User: What surface does this nanobody cover on its target, an Ig-like domain-containing protein from Bacillus?

Target sequence: MAGNPSELSNELSVTTKPAPVPDPESISVSPSSKTLNVGETQQITATVSPSGADQGVTYTSSNTSIATVTSSGKVTAVAAGSATITVKSKVKTTVKNTVSITVVDPAPSGGE

Starting nanobody: EVQLVESGGGLVQAGGSLRLSCVASGITIDGDLMAWYRQPPGNERDWVATITEEGTYYADSVKGRFTVSRDNAKNTLYLQMNSLEPEDTATYYCWDAEYKIWGQGTLVTVSS

Expert: It covers the target's strand and loop residues around V38 and G39, a patch around V78 and A79, and the proline-rich stretch from D105 to P108. Numbering is sequential along each chain, with no antibody scheme. All structures and binding effects here are computed, from how a structure prediction model judges the interface, and none is measured.

User: Each step mutates the binder, starting from the best design so far. Estimate whether A97S with E98K improves, impairs or maintains binding.

Expert: It likely improves binding, and both mutations carry forward. In CDR3, serine grazes the target's V38 and G39 just as alanine does, and position 98 makes no lasting contact either way. The contacts don't explain the gain.

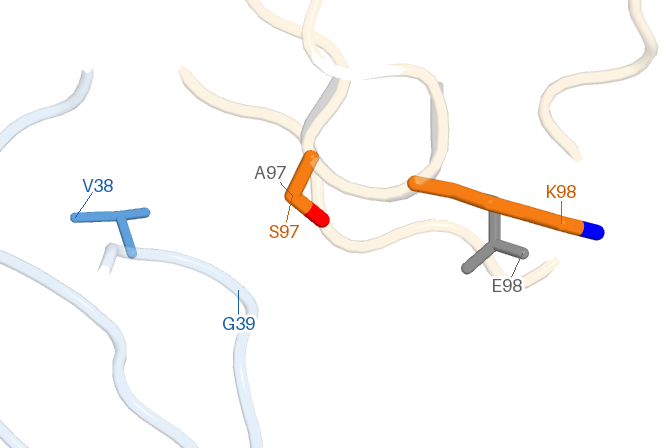
A97S and E98K near target V38 and G39, with old side chains gray, new ones orange and target residues blue. The close-ups each come from a single predicted structure, whose polar contacts are dashed; the discussion ignores those that don't recur across predictions.

User: In what direction, if any, would T52I with S97R move binding?

Expert: Sharply downward, by prediction. The binder can no longer be placed reliably. T52 in CDR2 has no stable contact to lose, so arginine crowding the target's V38 and G39 is a possible cause.

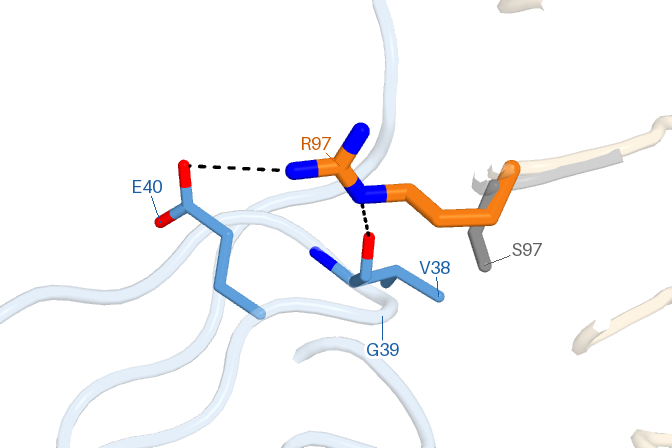
S97R beside target V38, G39 and E40.

User: Is the effect of L33F with S97Y on affinity positive, negative or null?

Expert: Strongly negative, as modelled, with no dependable pose. Both L33 in CDR1 and S97 face the target's G39, and two aromatic rings may be too much for that space.

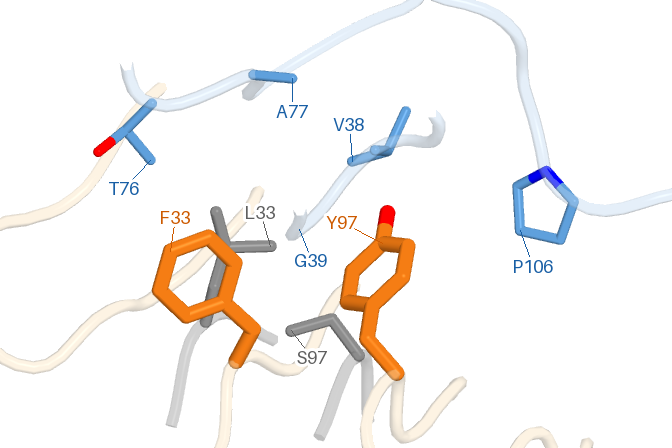
L33F and S97Y near target V38, G39, T76, A77 and P106.

User: Summarise the binding consequence of Y57K with S97Y.

Expert: Greatly reduced predicted binding, and an uncertain placement. Lysine replaces a CDR2 ring that rests against the target's T64, T68 and V78, while tyrosine adds bulk near its G39. Either could be responsible.

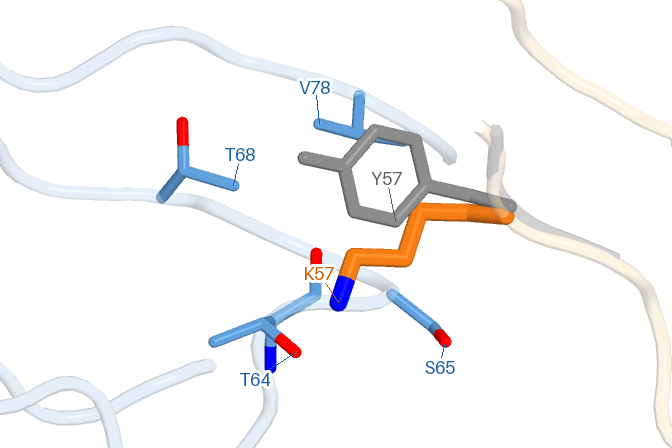
Y57K, laid onto the earlier design's pose, with target T64, S65, T68 and V78.

User: How would binding shift if the binder took on L33I and Y57L?

Expert: It would likely weaken a great deal. Isoleucine keeps the contact with target G39. Leucine holds target V78 and reaches S65 but loses T64 and T68. The binder's S97 settles against target G39 and its K100 forms a salt bridge with target E40, evidently without compensating.

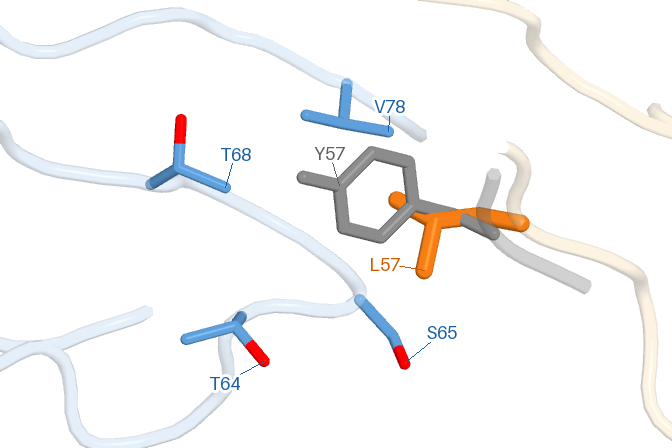
Y57L among target T64, S65, T68 and V78.

User: Would L33F with K100R improve, impair or maintain binding?

Expert: It likely impairs it severely. Phenylalanine spreads from target G39 onto V38, T76, A77 and V78, while arginine in CDR3 only brushes target E40, much like lysine. The binder's T50 loses its hydrogen bond to the target's V78 backbone, so the ring may gain contact by disturbing the fit.

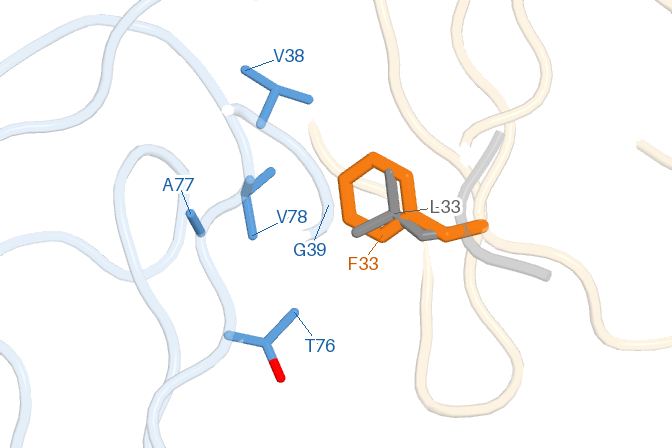
L33F with target V38, G39, T76, A77 and V78.

User: Which way would S97H with K100Y move binding?

Expert: Downward, in the prediction. Histidine lies against target G39. Tyrosine trades lysine's faint contacts, including target E40, for packing against P106 and a hydrogen bond to the A107 backbone. Losing a positive charge near acidic residues, or enlarging position 97, may outweigh those gains.

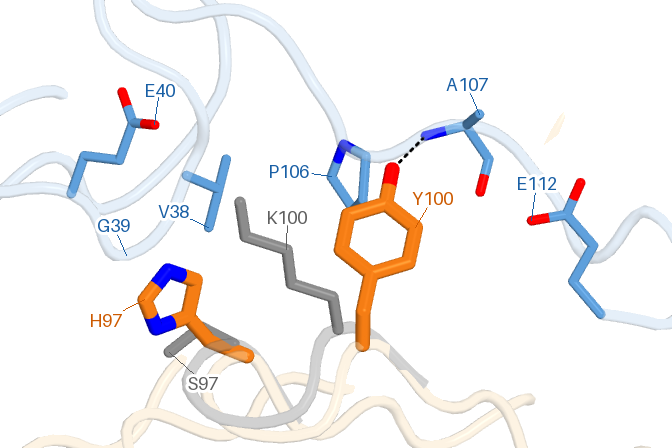
K100Y and S97H with target V38, G39, E40, P106, A107 and E112.

User: Is the effect of T28N with S97R positive, negative or null?

Expert: The computed effect is strongly negative. Position 28 in CDR1 stays out of steady contact. Arginine meets target G39 and hydrogen-bonds to the V38 backbone, so lost contacts don't explain this. Still, it has fared badly with two different partners, which casts suspicion on it.

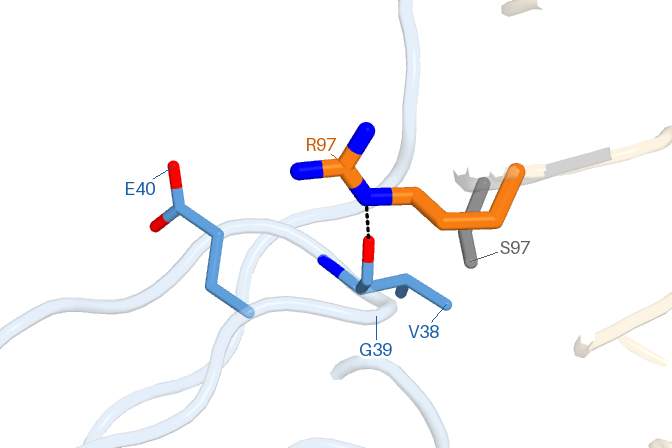
S97R in this variant, with target V38, G39 and E40.

User: Sum up what D30E with L33S does to binding.

Expert: Enhanced predicted binding, making this the best design so far. Position 30 in CDR1 has no stable contact before or after. Serine keeps leucine's contact with target G39 and adds a hydrogen bond to its backbone. The binder's W95 and S97 also bond to the backbone of target V38 and G39 respectively, and its T52 reaches target T76, though its Y57 leaves T64. A small polar residue plausibly lets the loops sit closer, but the two mutations aren't tested apart.

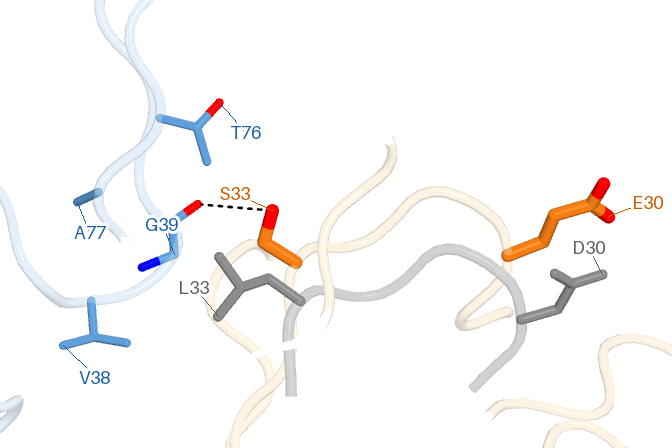
L33S and D30E, with target V38, G39, T76 and A77.

User: How would binding shift with E53H and W95I?

Expert: It would probably weaken sharply, and no reliable complex emerges. E53 in CDR2 only skims target K74, whereas W95 in CDR3 bonds to the target's V38 backbone and lies against P106. Isoleucine has neither the indole NH nor its flat face, making it the likelier cause.

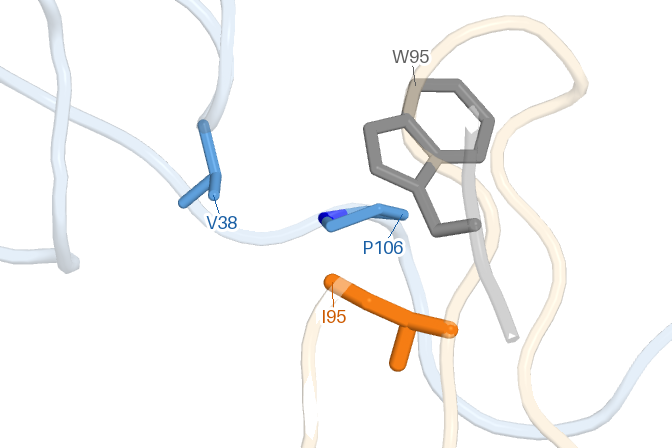
W95I with target V38 and P106.

User: Estimate whether S97A with K100R improves, impairs or maintains binding.

Expert: It likely improves binding, and both are kept. Alanine gives up serine's hydrogen bond to target G39 but nestles against both G39 and E40. Arginine preserves the salt bridge that K100 by now makes with target E40. A snug methyl group or arginine's broader charged tip could each help.

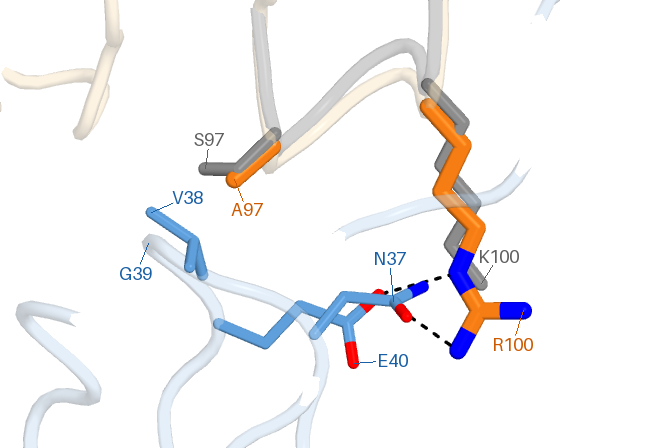
S97A and K100R with target N37, V38, G39 and E40.

User: In what direction would S33G with A97I move binding?

Expert: Steeply downward, by prediction, with the pose left in doubt. Glycine removes the hydroxyl that can bond to target G39, and isoleucine puts a branched side chain where a methyl fits against G39 and E40.

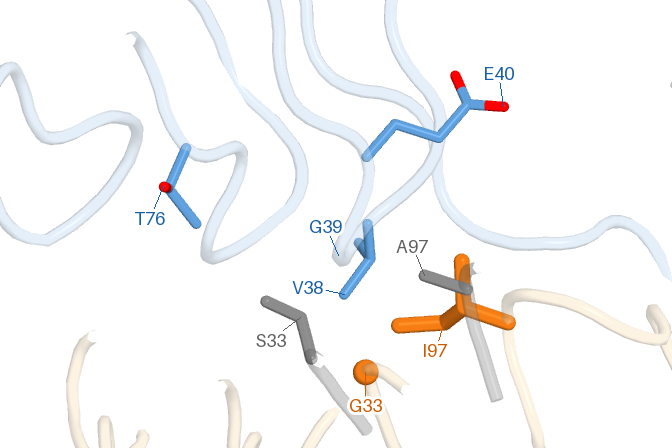
A97I and S33G with target V38, G39, E40 and T76.

User: Positive, negative or null for S33F with Y57I?

Expert: Strongly negative, as modelled. Isoleucine still touches target V78, and phenylalanine spreads across V38, G39 and T76 to V78, but the binder shifts. Its residues 33, 50 and 95 all lose hydrogen bonds to the target's backbone, suggesting that bulk pushes it out of register.

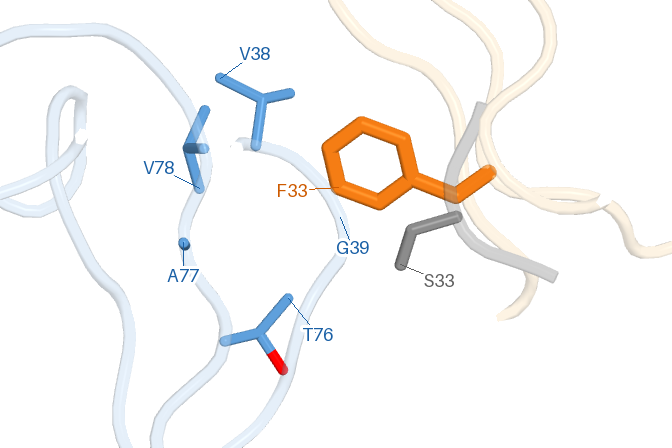
S33F against target V38, G39, T76, A77 and V78.

User: Summarise the consequence of Y57F with A97M.

Expert: Much reduced predicted binding. Phenylalanine keeps target V78 and adds T68, methionine keeps G39 and E40, and the binder's E54 gains a salt bridge to target K74. However, binder W95 loses its bond to target V38, and binder T50 its packing against V78. The longer methionine may unsettle the fit.

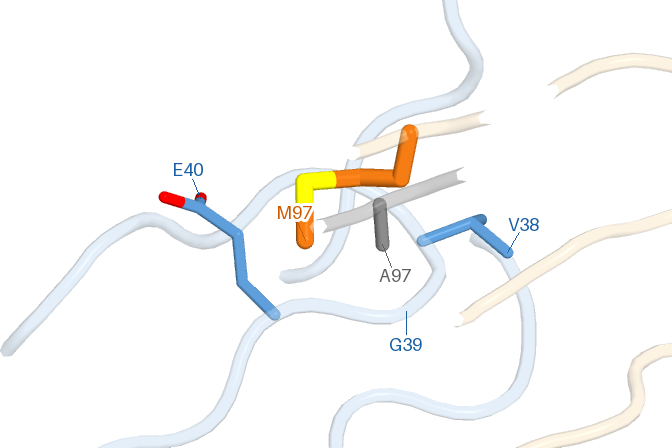
A97M with target V38, G39 and E40.

User: How would binding shift if the binder took on T52N and Y57V?

Expert: It would likely weaken greatly. Asparagine retains the contact with target T76, and valine retains V78 while adding S65. With contacts so similar, the cause is unclear.

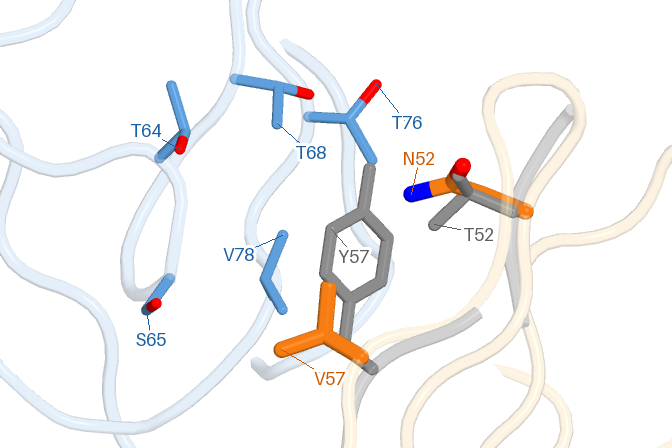
Y57V and T52N with target T64, S65, T68, T76 and V78.

User: Does A35M with R100A improve, impair or maintain binding?

Expert: It likely impairs it badly, leaving no trustworthy pose. A35 in CDR1 sits just within reach of target V38, where methionine may not fit, and alanine at 100 removes the salt bridge to target E40.

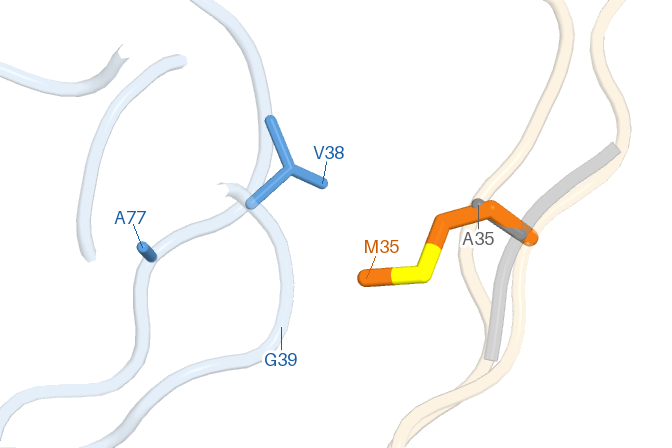
A35M near target V38, G39 and A77.

User: Which way would Y57F with A97Y move binding?

Expert: Far downward, in the prediction, and the placement becomes unreliable. Position 57, beside target V78, loses only a hydroxyl, while 97 gains a whole ring against target G39 and E40. Crowding seems likelier, though Y57F is never tested alone.

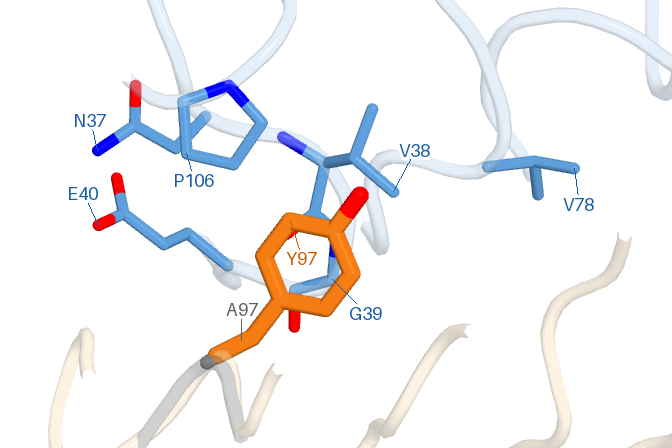
A97Y, laid onto the earlier design's pose, with target N37, V38, G39, E40, V78 and P106.

User: Is the effect of S33A with R100K positive, negative or null?

Expert: Negative, as computed. Alanine still touches target G39 but cannot make serine's hydrogen bond. Lysine keeps the salt bridge to target E40, although the binder's A97 loses contact there. The hydroxyl, the arginine or both seem to matter.

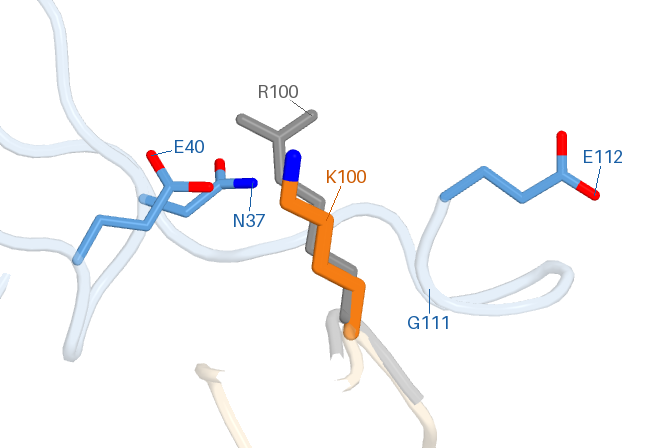
R100K with target N37, E40, G111 and E112.

User: Summarise the binding consequence of S33F with T52P.

Expert: Greatly reduced predicted binding. Phenylalanine again swaps the hydrogen bond to target G39 for wider contact, and proline loses target T76. The binder's W95 loses its bond to target V38, and its A97 leaves G39 and E40, as though CDR3 were pried away.

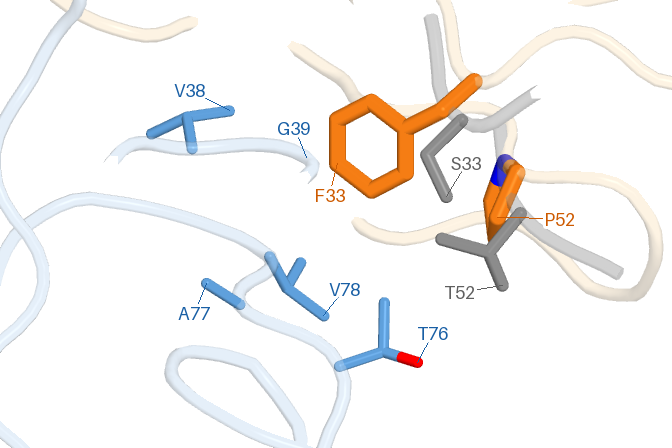
S33F and T52P with target V38, G39, T76, A77 and V78.

User: Which design is best overall?

Expert: The one from the S97A and K100R step. It differs from the start by D30E, L33S, E98K and K100R, with position 97 back at alanine. Its interface is modelled with confidence, and its predicted binding is far better than at the start.

Final nanobody: EVQLVESGGGLVQAGGSLRLSCVASGITIEGDSMAWYRQPPGNERDWVATITEEGTYYADSVKGRFTVSRDNAKNTLYLQMNSLEPEDTATYYCWDAKYRIWGQGTLVTVSS

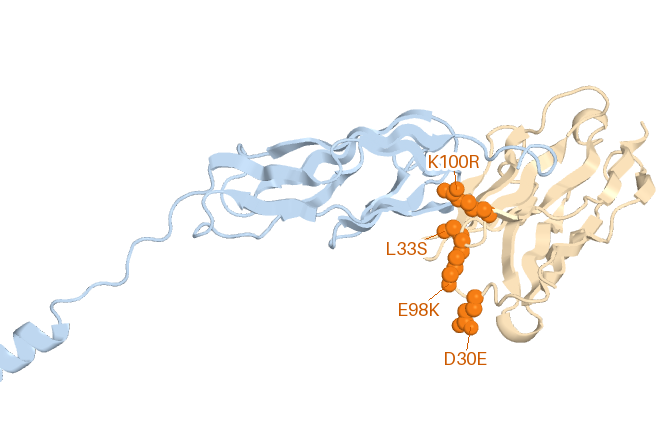
The final complex, with the target pale blue, the binder pale orange and side chains that differ from the start as orange spheres.

User: What does this target want from a binder?

Expert: The predictions favor a close fit to the target's backbone at V38 and G39: serine at binder position 33 and tryptophan at 95 for hydrogen bonds, and a small residue, alanine or serine, at 97. They also favor a positive charge at 100 facing target E40, with arginine in the best design.

Around target T76 and V78, they favor keeping the binder's T50, T52 and Y57. The binder's framework supplies the rest, though no step varies it: Y37 hydrogen-bonds to target D105, W47 covers A79, and R45 and W102 lie along the proline-rich stretch, where W102 bonds to the A107 backbone.

The predictions disfavor phenylalanine at binder position 33, anything larger than serine at 97, and replacing Y57 or W95, even when new contacts appear. Since every mutation comes paired with another, these preferences are inferences from the overall pattern.